# Reading a nanobody interface on YojE

A glutamine on a helix of YojE, a protein from Bacillales, was a meeting point for the starting nanobody: a tyrosine and an asparagine hydrogen-bonded to it, and an isoleucine lay against it. All structures and outcomes described here were computed, with no affinity measurements behind them.

Target sequence: MNNDYAYLLGQYRQLWNNRRLEGTGSAEDILKEAIRRELKDENAHPRARKRVAEKFYLAVKRLTDSDMPNEDKLFLIDMHCQVYEQIRS

Starting nanobody: QVQLQESGGGLVQAGGSLRLSCAASGSTSSIYTTGWYRQAPGKEREFVAAIFSNGITNYRDSVKGRFTISRDNAKNTVYLQMNSLKPEDTAVYYCAARLKRSTSGLPYWGQGTQVTVSS

Modelled complex:
Amino acid sequence: MNNDYAYLLGQYRQLWNNRRLEGTGSAEDILKEAIRRELKDENAHPRARKRVAEKFYLAVKRLTDSDMPNEDKLFLIDMHCQVYEQIRS
Amino acid sequence: QVQLQESGGGLVQAGGSLRLSCAASGSTSSIYTTGWYRQAPGKEREFVAAIFSNGITNYRDSVKGRFTISRDNAKNTVYLQMNSLKPEDTAVYYCAARLKRSTSGLPYWGQGTQVTVSS
């Protein structure tokens, strides 16, 4: 089941402790925005925020450490790469 | 190795309810996600709902509030309670299980059960 963003969003929610993910747009848009906020460490106090590169490592490690099917890990890691490049540009 | 057996499909009038069951056997401790998909004639199979091993649930937007997925661990059975059914819910409903750390891109599928909602 390639590109089923409703399913992938569920995978992301369960791995990040059922974090409520809300927004306008498609499930793909909601998922990408959640990744962006996480990579920018936006839930942390501005003076305590980790660097984007460190957050990227931590996210990838969380994915690879999980019991998630490996194909799903690959899709989510690729999405993190895409968002990371957008942040850097 | 996981085998899935679906039951509970049938014909129901709009506004009615059905409860689908998906009984799992085999290496059930290896299951990471059990979910329901549906396919209407001439359409692609679409995600409906899933329950993860930690109990978290996820739903397609069009069924939120009407459908509830749940699990009975003692019976290795996942249920889909479908309320307020509409004709557009008519489809073959498939149970699917995805295994922990699977390298295959394919879930294990049940045989499917027909749900028909008449107006």
């Amino acid at each position: 089941m390639n590109n089923d963003y409703a399913y992938l969003l569920g995978q992301y929610r369960q791995l990040w402790n059922n974090r409520r993910l809300e927004g306008t747009g498609s499930a793909e848009d909601i998922l990408k925005e959640a990744i962006r906020r996480e990579l920018k460490d936006e839930n942390a106090h501005p003076r305590a925020r980790k660097r984007v590169a460190e957050k990227f490592y931590l996210a990838v490690k969380r994915l690879t450490d999980s019991d998630m099917p490996n194909e799903d890990k690959l899709f989510l890691i690729d999405m993190h790469c895409q968002v990371y490049e957008q942040i850097r540009s | 190795q996981v085998q899935l057996q679906e039951s509970g499909g049938g014909l129901v009038q709009a506004g009615g309810s059905l409860r689908l069951s998906c009984a799992a056997s085999g290496s059930t401790s290896s299951i990471y996600t059990t979910g329901w998909y549906r396919q209407a004639p001439g359409k692609e199979r679409e995600f409906v709902a899933a329950i993860f091993s930690n109990g978290i649930t996820n739903y397609r937007d069009s069924v939120k509030g009407r459908f509830t997925i749940s699990r009975d661990n003692a019976k290795n059975t996942v249920y889909l309670q479908m309320n307020s059914l509409k004709p557009e819910d008519t489809a073959v409903y498939y149970c699917a299980a995805r295994l922990k750390r699977s390298t295959s891109g394919l879930p294990y599928w049940g045989q499917g059960t027909q749900v028909t909602v008449s107006s």

Residues are numbered sequentially along each chain, without an antibody scheme, and belong to the binder unless marked as the target's. At the outset, CDR2 lay along target residues Ala6 to Asn18, including that glutamine, Gln14. CDR3 followed the target loop around Asp67, and Tyr32 of CDR1 bridged the two patches. Each candidate was compared with the parent, the best design up to that point.

## 1. Position 107

Aspartate in place of Pro107, in CDR3, left the ranking about level, and the parent was kept. Neither residue made a lasting contact with the target. Elsewhere, Arg98 gained salt bridges to target Glu71 and Asp72, and the Phe47 backbone bonded to target Asp4. New contacts alone did not guarantee a better design.

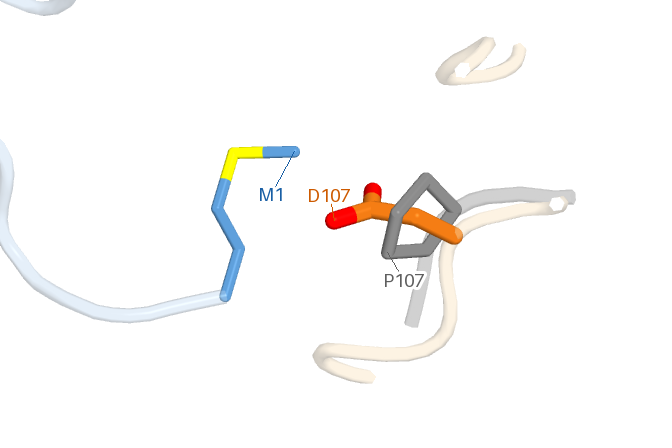
Aspartate (orange) in place of Pro107 (gray), with target Met1 (blue). Here and below, any dashes link polar atoms that lie close in one sampled model; some don't hold up in repeat predictions, and the text doesn't count them.

## 2. Positions 32 and 102

A candidate with serine in place of Tyr32 and tyrosine in place of Ser102 ranked worse. No reliable binding pose emerged. Tyr32 had reached from target Gln14 to target Asp67, Met68 and Pro69, a span probably beyond serine. A bulky ring at 102 might also have disturbed the backbone hydrogen bond to target Asn70.

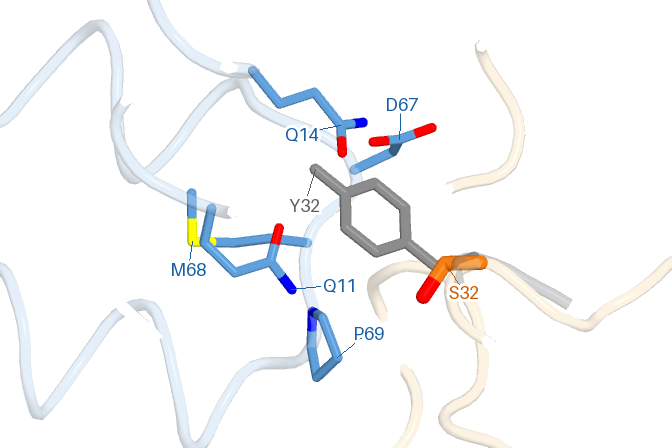
Serine in place of Tyr32, with target Gln14, Asp67, Met68 and Pro69.

## 3. Positions 101 and 105

With lysine in place of Arg101 and serine in place of Gly105, both in CDR3, the modelled interaction got weaker and its geometry became uncertain. Arg101 had formed a salt bridge with target Asp67 and hydrogen bonds to the backbone of target Asp65 and Ser66. Lysine kept the charge but offered fewer donors. Gly105 had only grazed target Glu71, though its flexibility may have mattered.

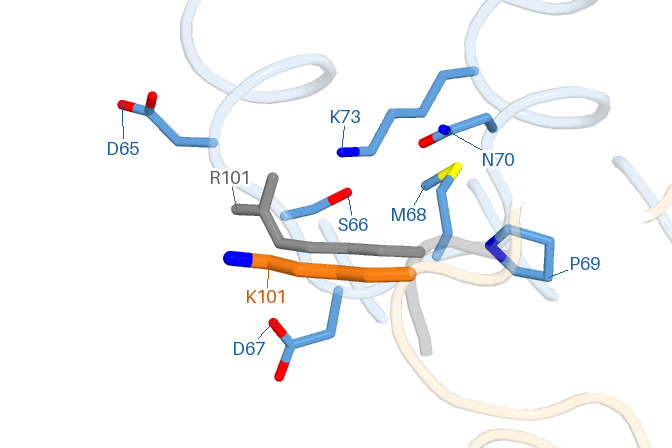
Lysine in place of Arg101, with target Asp65 to Asn70 and Lys73.

## 4. Positions 32, 33 and 58

Glycine in place of Tyr32, leucine in place of Thr33 and tryptophan in place of Asn58 gave a candidate inferior by the score. It could not be placed with confidence. Glycine removed the bridging ring, while larger side chains arrived where Thr33 had met target Tyr7 and Asn58 had met target Ala6, Gly10 and Arg13. Either lost packing or crowding could have been responsible.

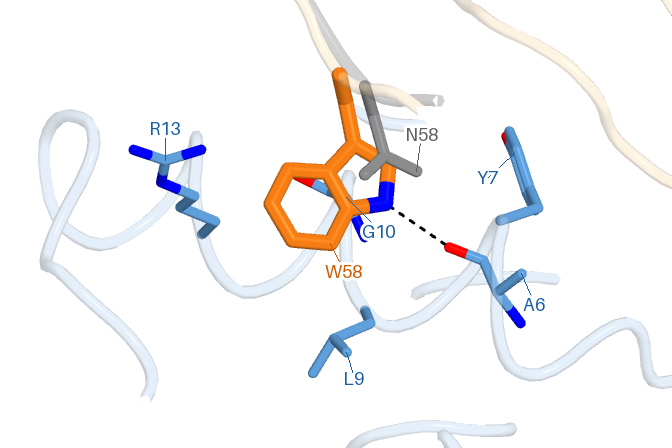
Tryptophan in place of Asn58, with target Ala6, Gly10 and Arg13.

## 5. Positions 100 and 105

The ranking worsened with isoleucine in place of Lys100 and leucine in place of Gly105. Lys100 had rested on target Asp67, and Gly105 had sat near target Glu71. Hydrophobic side chains plausibly suited this acidic neighbourhood poorly, although there was no dependable pose to confirm it.

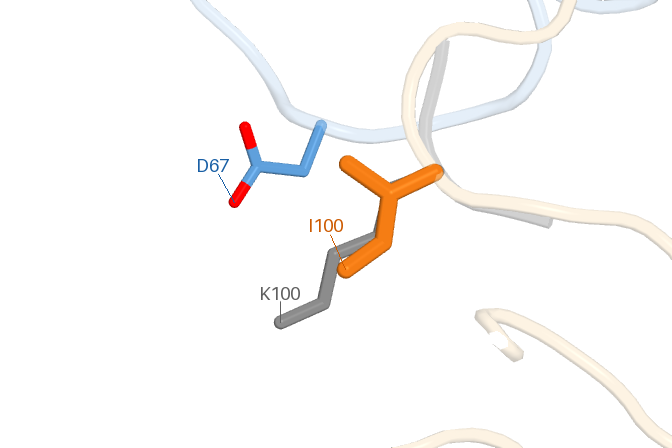
Isoleucine in place of Lys100, with target Asp67.

## 6. Positions 98 and 102

Lysine in place of Arg98, combined with arginine in place of Ser102, weakened the modelled interaction. The complex was left poorly defined. Arg98 had leaned on target Tyr7, and Ser102 had paired backbone to backbone with target Asn70. The cost could have come from losing arginine's flat guanidinium group or from adding bulk beside that close pairing.

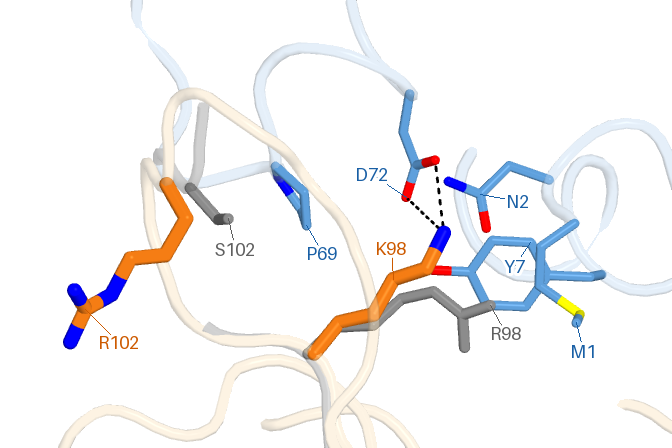
Lysine in place of Arg98 and arginine in place of Ser102, with target Tyr7, Pro69 and Asp72.

## 7. Positions 54, 98 and 104

Isoleucine in place of Asn54, tryptophan in place of Arg98 and threonine in place of Ser104 roughly tied with the parent and were not adopted. Ile54 lay against target Gln14 and bonded to it through the backbone. Trp98 kept the contact with target Tyr7 and added target Pro69, while Thr104 remained marginal. Old and new interactions apparently balanced.

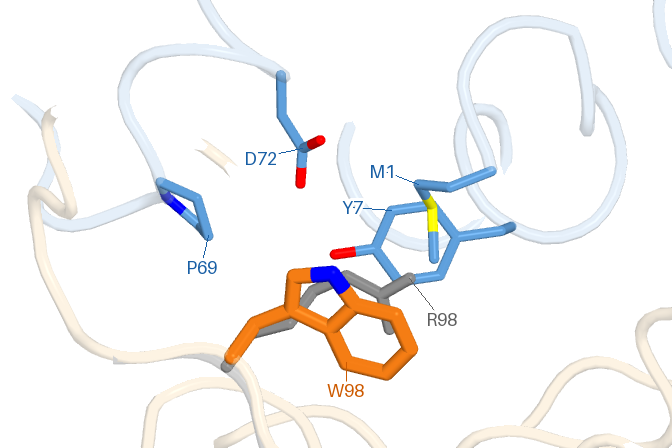
Tryptophan in place of Arg98, with target Tyr7, Pro69 and Asp72.

## 8. Positions 103 and 107

With asparagine in place of Thr103 and aspartate in place of Pro107, the candidate ranked better and became the parent. Thr103 had only brushed target Asn70, whereas the longer amide hydrogen-bonded to it. Arg98 gained a salt bridge to target Asp72, and Asn54 exchanged its hydrogen bond with target Gln14 for packing. Asp107 again made no stable contact and had been neutral alone, which pointed to Asn103, by itself or in cooperation with Asp107.

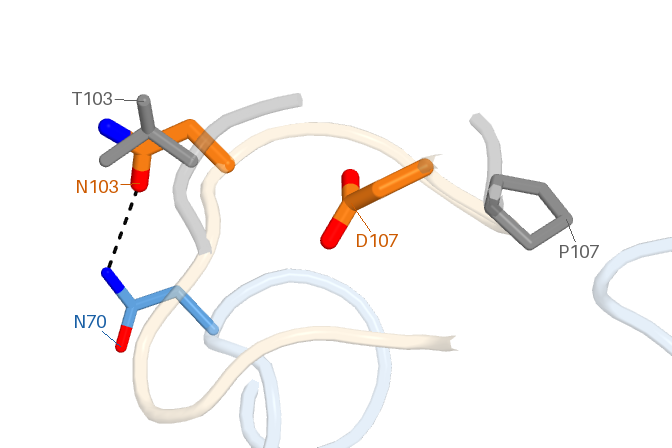
Asparagine in place of Thr103 and aspartate in place of Pro107, with target Asn70.

## 9. Positions 54 and 102

Serine in place of Asn54 and arginine in place of Ser102 proved far inferior by the score. No credible pose was found. Serine may have given up packing against target Gln14. A large residue at 102, beside target Asn70, had also accompanied the losses in candidates 2 and 6, though never as the sole mutation.

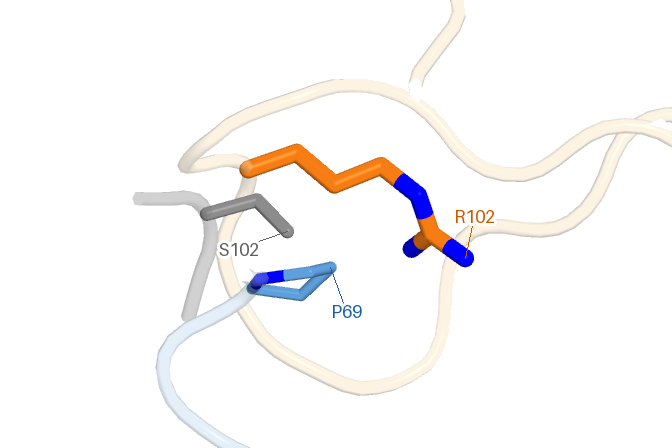
Arginine in place of Ser102, with target Pro69.

## 10. Positions 32 and 56

The modelled interaction got weaker with leucine in place of Tyr32 and threonine in place of Ile56. Of the tyrosine's partners, Leu32 retained only target Met68. Thr56 still touched target Asn18 but hydrogen-bonded to target Gln14 where isoleucine had packed. Asn54 regained its bond to target Gln14, while Asn58 lost its own to target Arg13. The new polar contacts seemingly did not repay the losses.

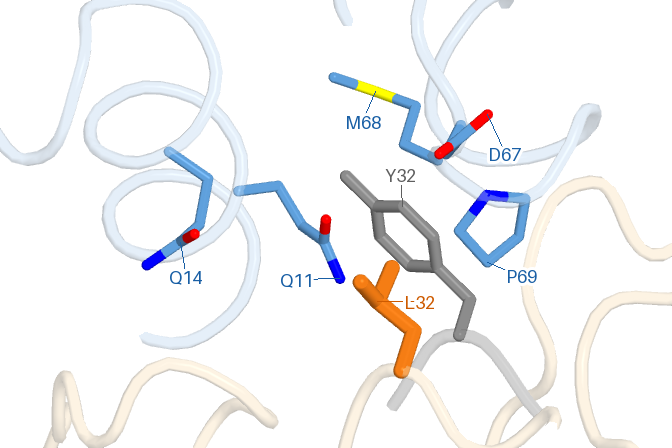
Leucine in place of Tyr32, with target Gln14, Asp67, Met68 and Pro69.

## 11. Position 101

Phenylalanine in place of Arg101, as a single mutation, ranked worse. Its placement on the target was unresolved. A phenyl ring could supply neither the salt bridge to target Asp67 nor side-chain hydrogen bonds to the nearby backbone, and this parent probably relied on them.

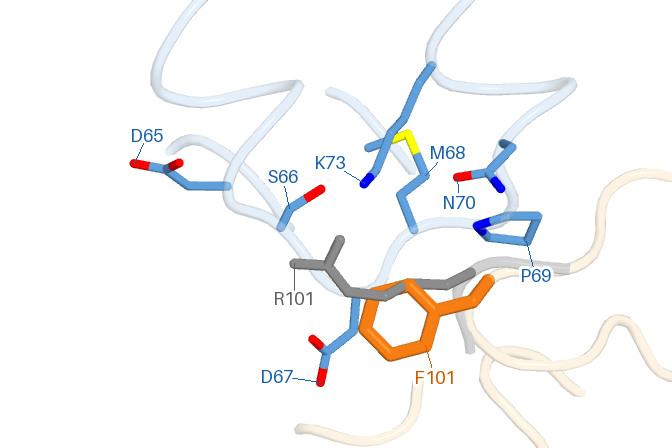
Phenylalanine in place of Arg101, with target Asp65 to Asn70 and Lys73.

## 12. Position 101

Glycine in place of Arg101 was inferior by the score, and again gave no trustworthy pose. Backbone bonds to target Asp67 and Asn70 remained chemically possible, but removing the side chain presumably cost contact and loosened CDR3.

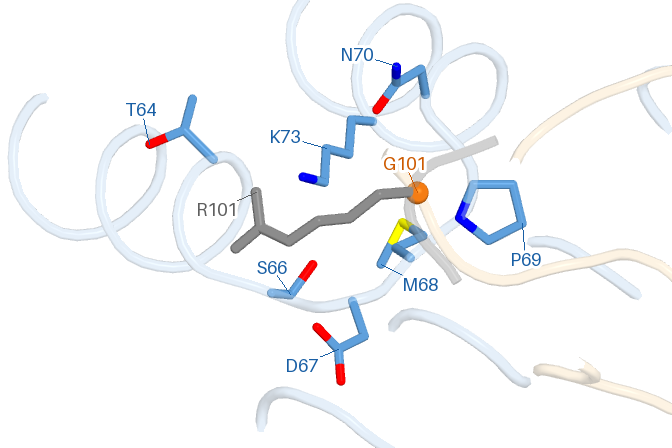
Glycine in place of Arg101, with target Ser66 to Asn70 and Lys73.

## 13. Positions 32, 58 and 101

Glutamine in place of Tyr32, glutamate in place of Asn58 and phenylalanine in place of Arg101 made the modelled interaction stronger, and all three were carried forward. Gln32 hydrogen-bonded to target Gln11 and Asp67, so it still bridged helix and loop. Glu58 lay against target Leu9 and Gly10 and turned a hydrogen bond with target Arg13 into a salt bridge. Thr33 gained a bond to target Gln11, as did the Ser53 and Asn54 backbones to target Gln14.

Phe101 rested on target Ser66 and Asp67 and preserved the backbone bonds to target Asp67 and Asn70. Arginine's salt bridge was gone, but so was its positive charge near target Lys73. Since phenylalanine alone had ranked worse, its effect appeared to depend on its companions, and no single mutation could take the credit.

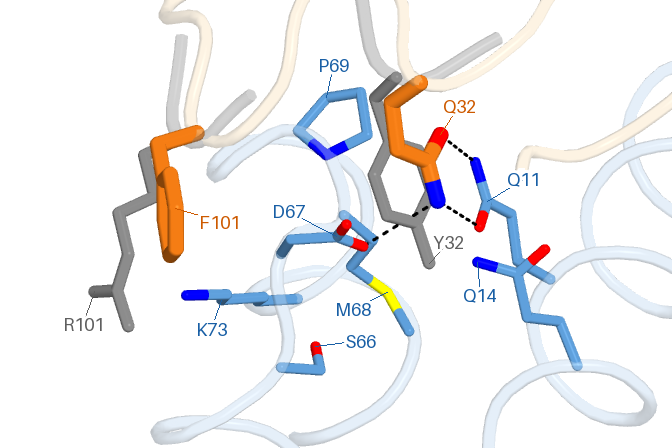
Phenylalanine in place of Arg101 and glutamine in place of Tyr32, with target Gln11, Ser66, Asp67 and Met68.

## 14. Position 33

Valine in place of Thr33, in CDR1, was superior by the score and gave the new parent. Swapping a hydroxyl for a methyl group traded the hydrogen bond to target Gln11 for packing on target Tyr7. Next door, Gln32 gained contact with target Pro69 and lost its hydrogen bond to target Asp67. A compact nonpolar group probably suited the aromatic neighbour better.

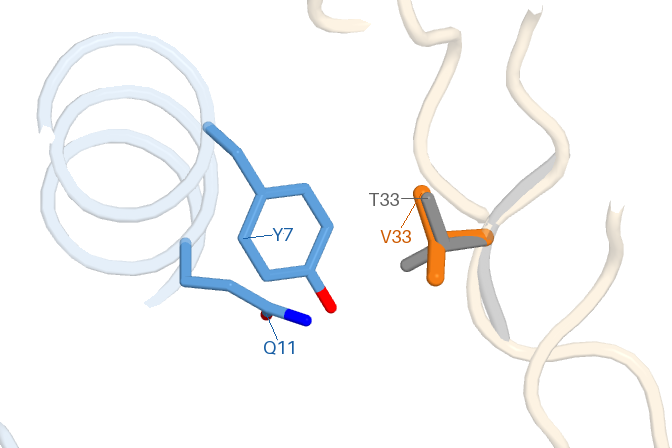
Valine in place of Thr33, with target Tyr7 and Gln11.

## 15. Positions 58 and 99

A candidate with methionine in place of Glu58 and valine in place of Leu99 ranked far worse. Met58 still covered target Leu9 and Gly10 but could not pair with the charge of target Arg13, a likely source of the loss. Valine may have contributed: position 99 lost its faint contact with target Pro69, and Gln32 lost its packing on target Asp67 and Pro69.

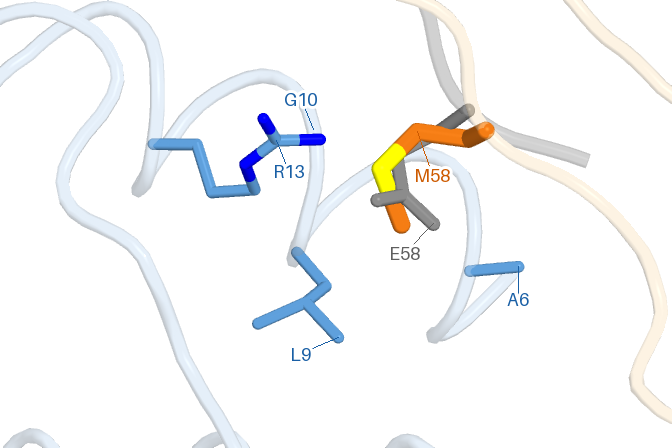
Methionine in place of Glu58, with target Leu9, Gly10 and Arg13.

## 16. Position 54

With valine in place of Asn54, in CDR2, the modelled interaction got much weaker and no pose was convincing. Asn54 had touched target Gln14 and bonded to it through the backbone. These contacts did not explain the drop, especially since the similarly branched isoleucine had been tolerated in the different setting of candidate 7.

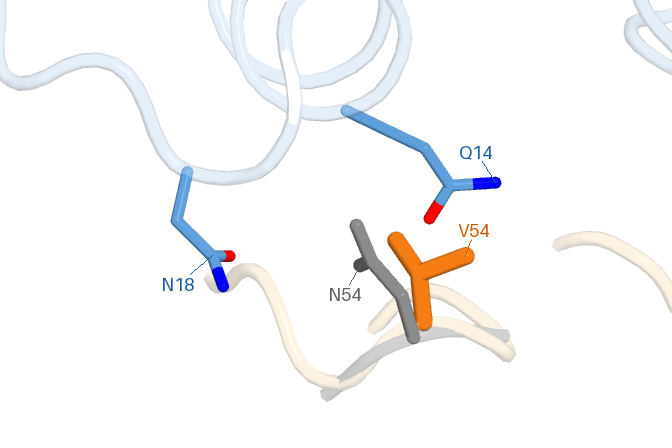
Valine in place of Asn54, laid onto the parent's pose, with target Gln14 and Asn18.

## 17. Positions 56 and 100

Alanine in place of Ile56 and asparagine in place of Lys100 were far inferior by the score. Ile56 had covered target Arg13, Gln14 and Asn18, a surface alanine scarcely reached, and Asn100 kept little contact with target Asp67. Backbone bonds from Ser53, Asn54 and Thr57 to the target helix also vanished. Despite some gains elsewhere, the shorter side chains seemed to loosen both patches.

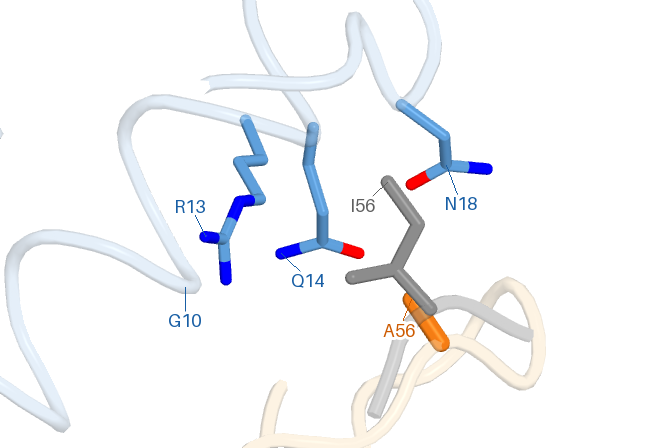
Alanine in place of Ile56, with target Arg13, Gln14 and Asn18.

## 18. Positions 54 and 102

The ranking hardly moved with methionine in place of Asn54 and threonine in place of Ser102, so the parent stayed. Met54 reproduced asparagine's contacts with target Gln14. Thr102 kept the backbone pairing with target Asn70 and added contact with target Pro69. Preserving the backbone bonds may have been why both were tolerated.

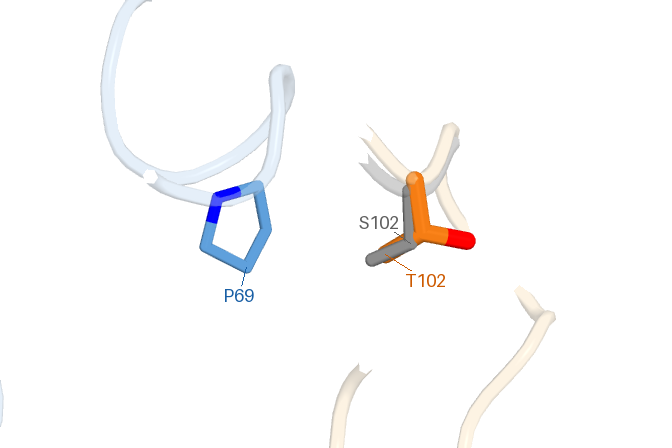
Threonine in place of Ser102, with target Pro69.

## 19. Positions 52, 56 and 59

Arginine in place of Phe52, leucine in place of Ile56 and asparagine in place of Tyr59, all in CDR2, ranked far worse. The binding geometry was too uncertain to read. Phe52 had lain over target Tyr7, Gly10 and Gln11, where a flexible cation near target Arg13 was plausibly a poor substitute for a flat ring. Leucine also reshaped a packing residue, whereas Tyr59 had been peripheral.

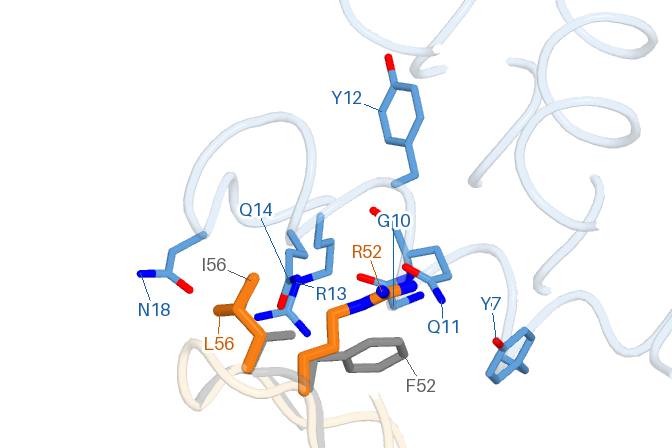
Arginine in place of Phe52 and leucine in place of Ile56, laid onto the parent's pose, with target Tyr7, Gly10 to Gln14 and Asn18.

## The resulting design

Candidate 14 was the best overall and ranked far better than the start. It carried Gln32, Val33, Glu58, Phe101, Asn103 and Asp107, and its interface was predicted with moderate confidence.

Final nanobody: QVQLQESGGGLVQAGGSLRLSCAASGSTSSIQVTGWYRQAPGKEREFVAAIFSNGITEYRDSVKGRFTISRDNAKNTVYLQMNSLKPEDTAVYYCAARLKFSNSGLDYWGQGTQVTVSS

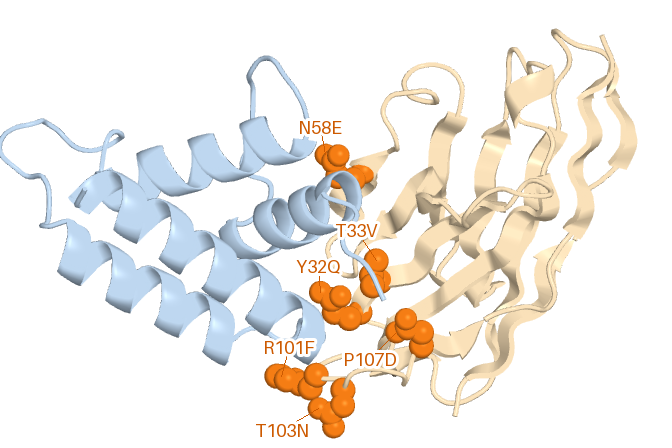
The final complex, with YojE in pale blue, the nanobody in pale orange and the side chains that differ from the start as orange spheres.

## What YojE asked of a binder

Along the target helix, the predictions favored nonpolar packing with a matched charge: compact Val33 against target Tyr7, aromatic Phe52 over target Gly10, Ile56 across target Gln14 and Asn18, and acidic Glu58 facing target Arg13. Between helix and loop, they favored a side chain at 32 long and polar enough to engage both.

Along the target loop, they favored intact backbone bonds from positions 101 and 102, a small residue at 102, and an amide at 103 for target Asn70. Lys100 and Arg98 complemented the nearby target acids. Position 101 took arginine, or phenylalanine when accompanied by Gln32 and Glu58.

The predictions argued against valine at 54 and glycine at 101. Evidence from combined mutations, which was less direct, also argued against shrinking 32 or 56, putting bulk at 102, placing a charge at 52, or removing the charge at 58 or 100.